User: What chemical problem does this site on the SurA-like protein from Thermomonospora pose for a nanobody?

Reply: Its helices and loops mix greasy side chains with charged and polar ones, so a binder must bury the former without stranding the latter. Every structure and binding outcome here is computed, not measured.

User: The target sequence is: MFRTAVKTALAAGAAALALTACQPMKMGAAVIIGDERITTASLDRDVRDWSEQFRASPEANMKRTGSNAPQQQRLPMDAVSDSEMRDALTRIVRIRVSDQVAREEKINVVPSQIDQLIAGLGGPREAESTTLALGLPTRYTRDVYRDLLIQQTLLRRHGHDGVPGSPAANQAQLRAVAVYTDAARRLSVKINPRYGSFDARQLMVGPAEYRLSRGETGTGRPPGNVGG

The starting nanobody, our first reference, is: QVQLVEYGGGSVQAGGYLRLSCVASGSDKEPFGVGWYRQAPGKERELVASITVSNDKNYADSVKGRFTISRDNAKNTVYLQMNSLKPEDTAVYYCAAEGIFELFSDYWGQGTQVTVSS

The predicted pose of the binder on its target:
């Protein structure tokens, strides 16, 4: 039948297009941040390195857990939890968002400023312990402190007076949060759903919501009879 | 994750001295600066003294020459030395710091009472 041959050709063409639309490159990514891909394999290596380094650091354990006891810190090398993967992703995304903010706002962080900040906050060993406490391996230490310097620079530009809790500081913080959230939206951060979802307002990777444990949506705000 | 605790409050006679300590713990210790505030009964909270990450120091006019702020980074502690205390210095004293990695969050201690008697 002459029409059967035409339908067969169209079906083959449609199947090829469907297979092309499911390219494995996107399935292998942990996160896409603008044009940058961080692979699942790279994230796995980062968190495994973190686990090893964290286990060997009583100081980092104290910072992260409030105890130097090795209980939770003794994760098997192959038993990294989803929570630790999300923590690492959150920090990596925040570092990349800060770098985008620096580009857009023309903030230039000089390497000696990172050195001065680290020295002022207790030195390189302290900075590495802080990095581990945040859930990243120590090779991220300078990236973590570059992120901090970008935040500080942006705050000063928005009128932060160096005084925590002052009206000027509070106003600068509100403006800086808006700059960060806008930069995150322009980057179009896409998290592999295996890890959860990205909240661009809080700049964090949260877990997927499950219907069986619905308790997180409480009132969230006092009743309307709260005076003022 | 940052926790701030104030120490060194108490009762003292006018003309006396006290030293307050603000001890920080956690991963976000001193992102920009640390400040001391006070709140007397029926009054608004006011800044007393502040110190930046760069060691720039500022004081309220009412305490200049009497109070000194300092920092010991090795101990994660900021001090407020209060000399020549007056009854008007009676208040709850709070320390505040900013969060490093919580996107501009503020941290406050629970406060310590200072009482200066005539």
């Amino acid at each position: 039948m002459f029409r059967t041959a035409v339908k067969t050709a169209l079906a083959a063409g449609a199947a090829a297009l469907a297979l092309t639309a499911c390219q494995p490159m996107k399935m292998g990514a942990a996160v896409i941040i603008g044009d940058e891909r961080i692979t699942t394999a790279s994230l796995d290596r980062d968190v495994r390195d973190w686990s090893e380094q964290f286990r060997a650091s009583p100081e980092a354990n104290m910072k992260r857990t409030g105890s130097n006891a090795p209980q939770q810190q003794r994760l098997p090398m192959d038993a990294v939890s989803d929570s630790e993967m999300r923590d690492a992703l959150t920090r990596i995304v925040r570092i990349r968002v800060s770098d985008q903010v620096a580009r857009e706002e023309k903030i230039n962080v000089v390497p000696s400023q990172i050195d001065q900040l680290i020295a002022g906050l207790g030195g390189p060993r302290e900075a590495e312990s802080t990095t581990l406490a945040l859930g990243l391996p120590t090779r991220y230490t300078r990236d973590v402190y570059r992120d901090l310097l970008i935040q500080q620079t942006l705050l000063r530009r928005h009128g932060h007076d160096g005084v925590p809790g002052s009206p000027a500081a509070n106003q600068a913080q509100l403006r800086a949060v808006a700059v960060y959230t806008d930069a995150a939206r322009r980057l179009s951060v896409k998290i592999n759903p295996r890890y959860g979802s990205f909240d661009a307002r809080q700049l964090m990777v949260g877990p997927a919501e499950y219907r069986l444990s619905r308790g997180e949506t409480g009132t969230g705000r006092p009743p309307g009879n709260v005076g003022g | 994750q940052v926790q701030l605790v104030e120490y060194g409050g108490g009762s003292v006679q006018a003309g006396g001295y006290l030293r307050l300590s603000c001890v920080a713990s956690g991963s976000d210790k001193e992102p920009f600066g640390v400040g001391w505030y006070r709140q007397a009964p029926g009054k608004e909270r006011e800044l007393v003294a502040s110190i930046t990450v760069s060691n720039d120091k500022n004081y309220a006019d009412s305490v200049k020459g009497r109070f000194t702020i300092s920092r010991d980074n090795a101990k994660n502690t900021v001090y407020l030395q209060m000399n020549s205390l007056k009854p008007e210095d009676t208040a709850v004293y709070y320390c505040a710091a900013e969060g490093i990695f919580e996107l501009f969050s503020d941290y406050w201690g629970q406060g310590t009472q200072v009482t200066v008697s005539s």

Both are numbered sequentially, without an antibody scheme, and mutations are always the binder's. Would G26E, A97Q and F104M together hurt its grip?

Reply: Yes, predicted binding is far weaker. G26 and A97 only graze the target, but CDR3's F104 nestles among target Q151, L155, Q173, A176, V177 and Y180. Losing that ring may matter, though the variant has no reliable pose and no mutation is isolated.

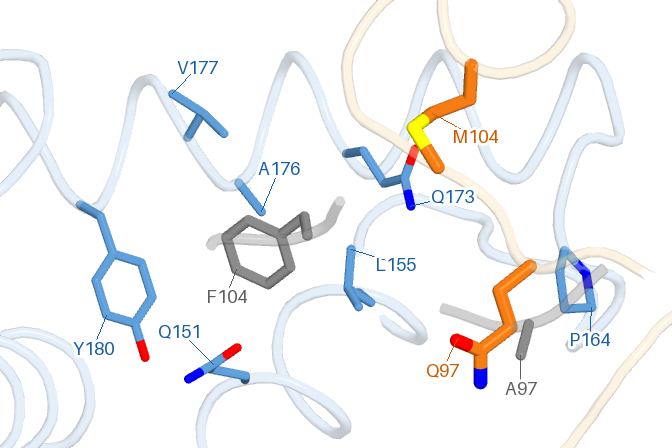
F104M and A97Q overlaid on the earlier pose near target L155, P164 and Y180, with old side chains gray, new ones orange and target residues blue. Throughout, dashed lines are the polar contacts of just the one model drawn; the text goes by what most predictions agree on, which may be fewer bonds.

User: Does the F32D, F101G variant bind more tightly than the reference?

Reply: No, it is modelled as much weaker, with no dependable placement. CDR1's F32 rests on target Q152, while CDR3's F101 covers L134 and V144 and hydrogen-bonds through its backbone to R91 and R94. Removing both rings plausibly sacrifices buried surface.

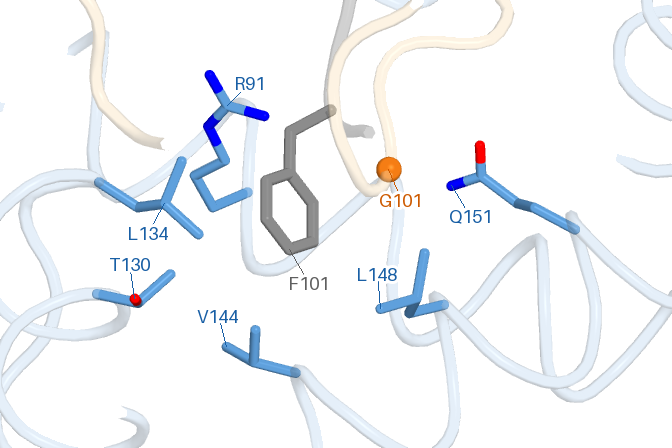
F101G beside target R91, L134 and V144.

User: Could S27Y, A97N and E98G weaken the interaction?

Reply: Yes, the prediction is far worse, and the pose uncertain. S27 and A97 make only glancing contact, whereas CDR3's E98 hydrogen-bonds to target H160 and Q173. Glycine has no side chain to do that, a possible cause.

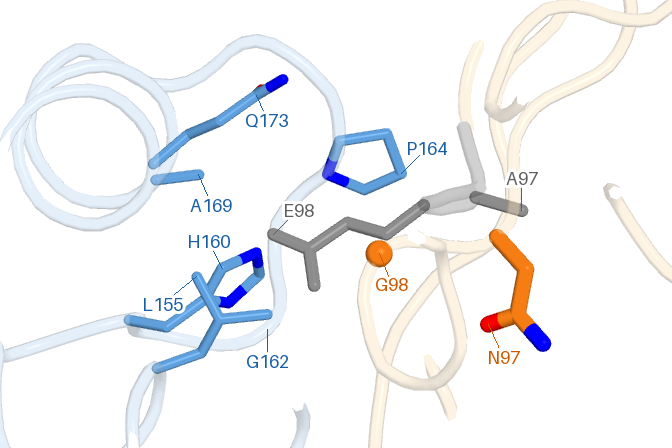
E98G and A97N near target H160, P164 and Q173.

User: Is E98L with F101G an upgrade?

Reply: No, it's a large predicted downgrade, without a credible pose. Leucine cannot replace E98's hydrogen bonds, and glycine leaves the target's L134 and V144 without their aromatic partner. Either could be responsible.

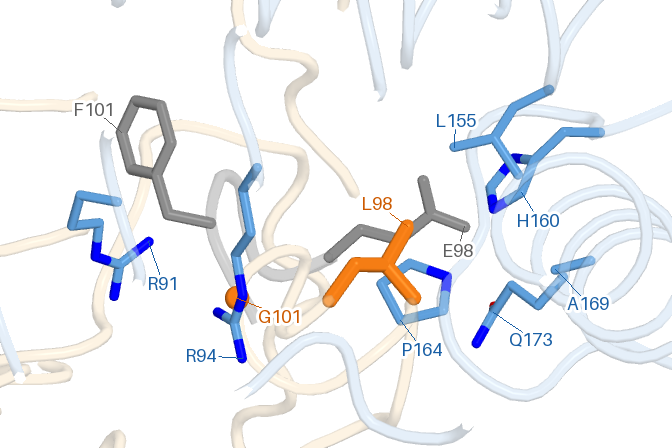
E98L and F101G with target R91, H160 and Q173.

User: Describe how the F32D, I100V, F104Y variant binds.

Reply: Far more weakly than the reference, by prediction, and with no settled orientation. Aspartate replaces a ring with charge, valine shortens CDR3's contact with target L148, and tyrosine brings a hydroxyl to a largely greasy pocket. Their effects can't be separated.

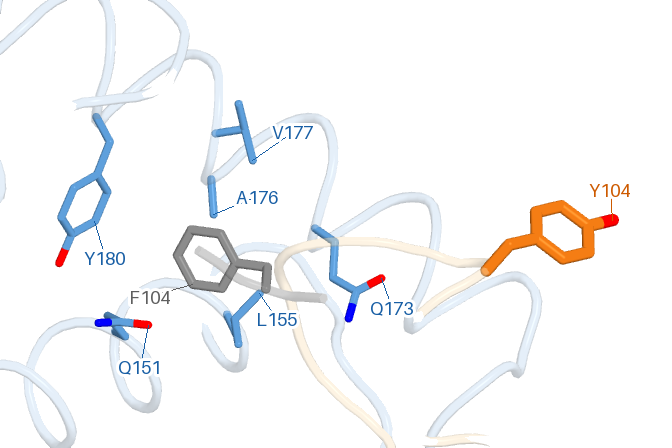
F104Y overlaid on the earlier pose amid target L155, V177 and Y180.

User: Characterise the effect of V53A, I100V and F101N.

Reply: Unfavourable: computed binding suffers, and the pose is unresolved. CDR2's V53 merely brushes target Q152, but I100 and F101 lie against L148, L134 and V144. Smaller or polar replacements probably suit that patch less.

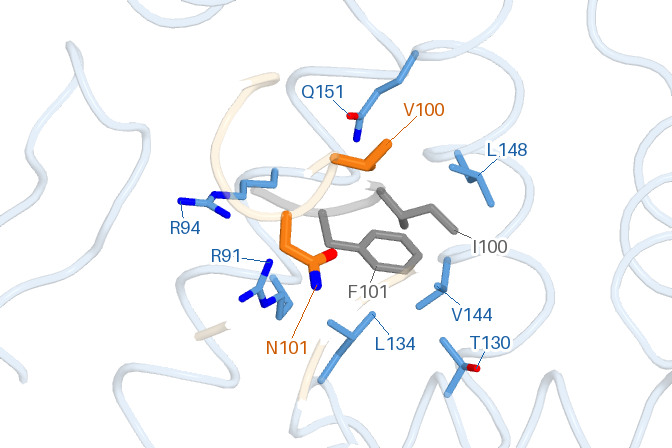
F101N and I100V near target L134, V144 and L148.

User: Would G26D with D106H hurt the binder's grip?

Reply: No, it is expected to improve it. CDR3's H106 keeps aspartate's hydrogen bond to target Q173 and also lays its ring against that residue, while D26 in CDR1 makes no lasting contact. The pose shifts: binder K29 gains a salt bridge to target D87 but nears like-charged R64, V53 meets L121, and F104 leaves A176 and Y180. Histidine seems the likelier contributor; both mutations enter the reference.

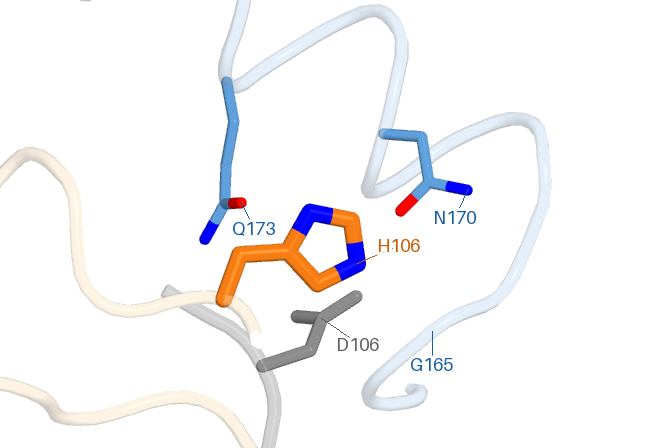
D106H beside target G165, N170 and Q173.

User: Does adding E30S, G33N and N58K give tighter binding?

Reply: Yes, predicted binding tightens. In CDR2, N58 has no steady partner, but the longer lysine hydrogen-bonds to target D161's backbone and lies along V163. CDR1's N33 settles against target P164, S30 remains peripheral, and K29 loses its salt bridge. A better hold on this target loop may explain the gain, and all three carry forward.

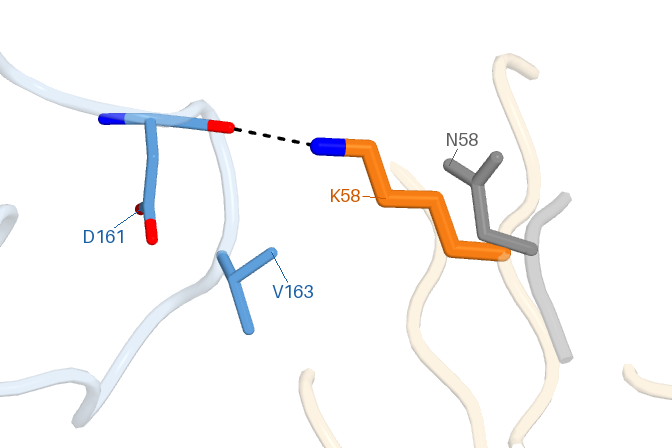
N58K with target D161 and V163.

User: Could G35Y with A96F weaken the interaction?

Reply: Yes, it likely weakens it greatly. Binder G35 and A96 just skim target P164. Both new rings contact that proline, but the binder docks differently, suggesting too little room in the original arrangement.

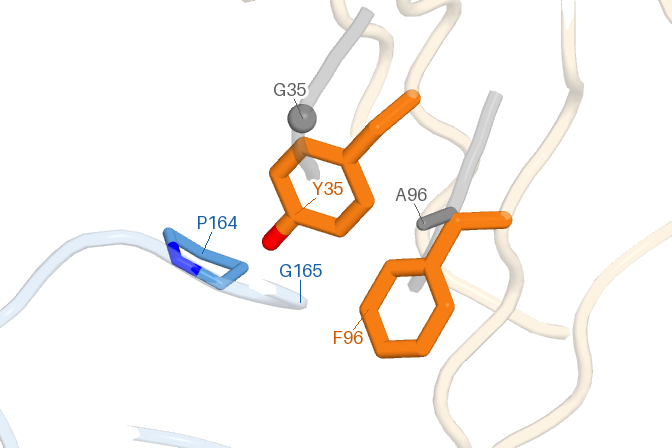
A96F and G35Y beside target P164 and G165.

User: Is G35W alone an upgrade?

Reply: No, it's a steep downgrade in the model. Tryptophan ends up against target M204 instead of P164, in a different pose. As with tyrosine, bulk here probably keeps the target loop from seating.

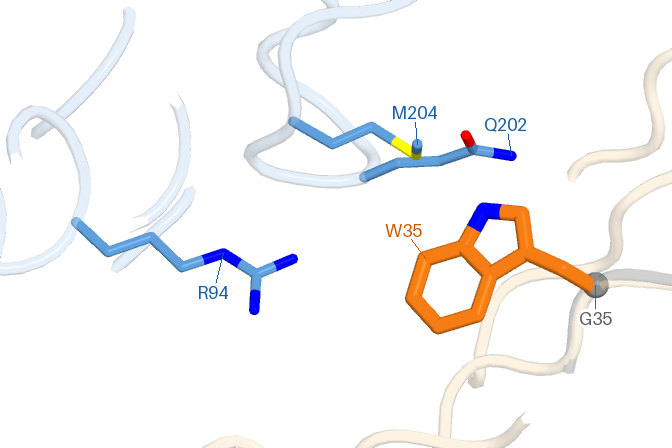
G35W near target R94, Q202 and M204, with the old binder overlaid on the new pose.

User: Describe how the L103F variant binds.

Reply: It is predicted to bind more tightly, and becomes the reference. This CDR3 leucine touches target R94, Y180 and L203; phenylalanine keeps those and reaches V177 and Q202, apparently filling the space better. Target Q173 gains a hydrogen bond to binder S105's backbone, while losing its bond to E98 and contact with F104.

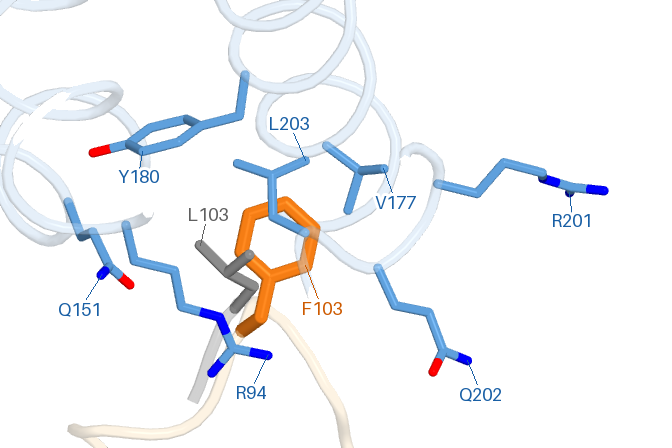
L103F among target R94, V177, Y180, Q202 and L203.

User: Characterise the effect of I100T with F104A.

Reply: Strongly unfavourable for computed binding. Threonine still meets target L148, but alanine gives up F104's close fit against Q151, L155, A176, V177 and Y180. The pose shifts, with binder F103 moving toward Q151 and A176. The lost ring is the likelier culprit, though not isolated.

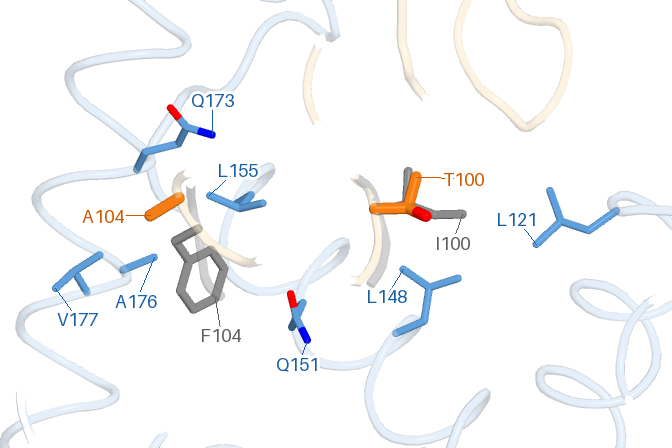
F104A and I100T near target L148, L155 and V177.

User: Would F103I with S105Y hurt the binder's grip?

Reply: Yes, modelled binding weakens. Isoleucine abandons the ring's site by target R94, Y180 and L203 for Q151 and L155. Tyrosine hardly engages, and the backbone bond to target Q173 passes from position 105 to 103. New hydrogen bonds from binder E98 and H106 seemingly don't compensate.

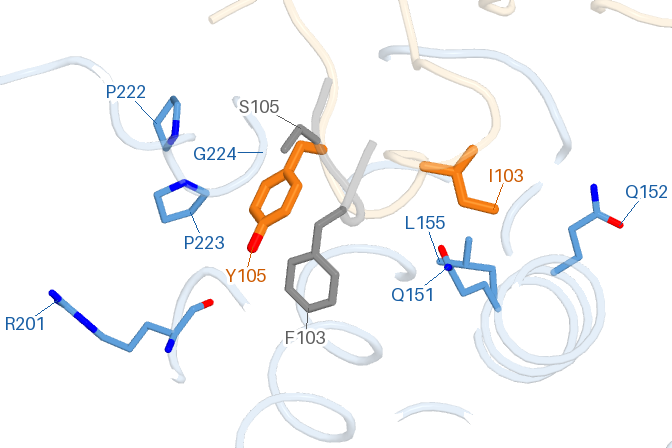
F103I and S105Y near target Q151, L155 and R201, with the old binder overlaid on the new pose.

User: Does the E98N variant bind more tightly?

Reply: No, predicted binding is far weaker. Asparagine stays against target P164 but loses the hydrogen bond to H160 and contact with Q173, and binder S105's backbone bond goes too. Glutamate's reach, charge or both appear necessary, consistent with the glycine and leucine rounds.

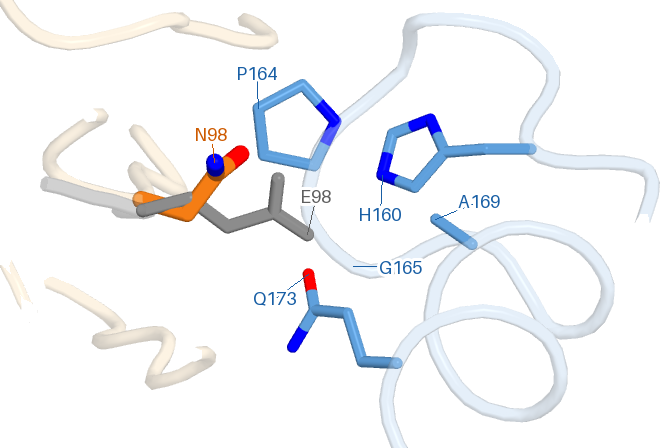
E98N beside target H160, P164 and Q173.

User: Could S54G with F103R weaken the interaction?

Reply: Yes, it is expected to weaken it sharply. CDR2's S54 only grazes target L121, and glycine loses even that. Arginine trades F103's contacts for target Q151 as the pose shifts, and binder F101 and S105 lose backbone bonds. A cation may be unwelcome on a greasy patch bordered by target R94.

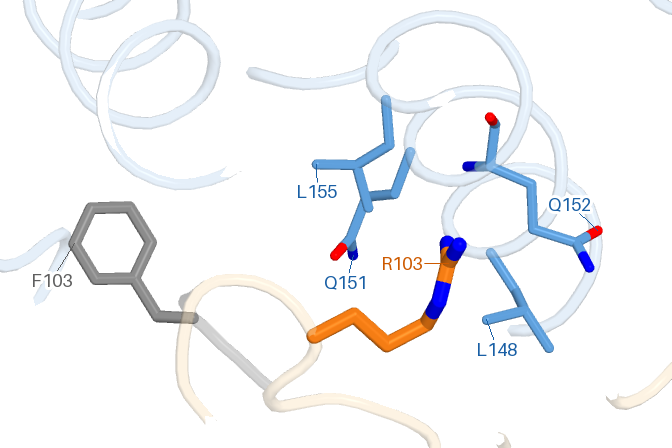
S54G and F103R's variant, showing F103R near target L148, Q151 and L155, with the old binder overlaid on the new pose.

User: Which design comes out best?

Reply: The one carrying G26D, E30S, G33N, N58K, L103F and D106H, predicted to bind far better than the start, with a confident interface: QVQLVEYGGGSVQAGGYLRLSCVASDSDKSPFNVGWYRQAPGKERELVASITVSNDKKYADSVKGRFTISRDNAKNTVYLQMNSLKPEDTAVYYCAAEGIFEFFSHYWGQGTQVTVSS

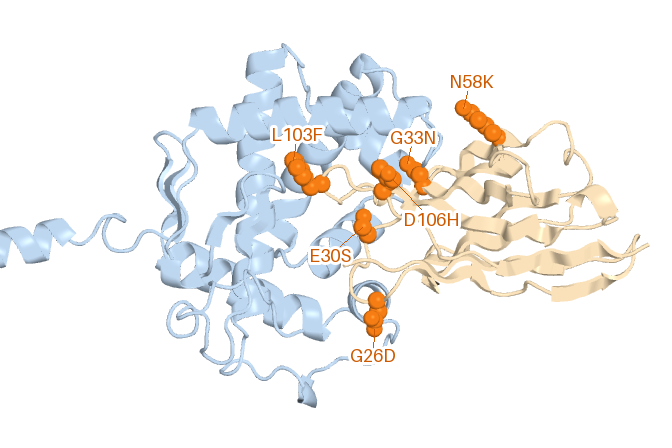
The whole final complex, target pale blue and binder pale orange, with side chains that differ from the start as orange spheres.

User: What does this target want from a binder?

Reply: The predictions favour a hydrophobic CDR3: I100 against target L148, F101 over L134, V144 and Y145, F103 between R94, Y180 and L203, and F104 by L155 and V177. Among these, only the ring at 103 is supported by a lone mutation. They also favour glutamate at binder 98 for target H160, and probably histidine at 106 for Q173.

The target loop from D161 to S166 is held by binder N33, S50, K58 and framework residues Y37, L47 and W108. The models argue against bulk at binder 35, shortening or neutralising E98, and, less certainly, replacing the CDR3 phenylalanines with small, polar or charged residues.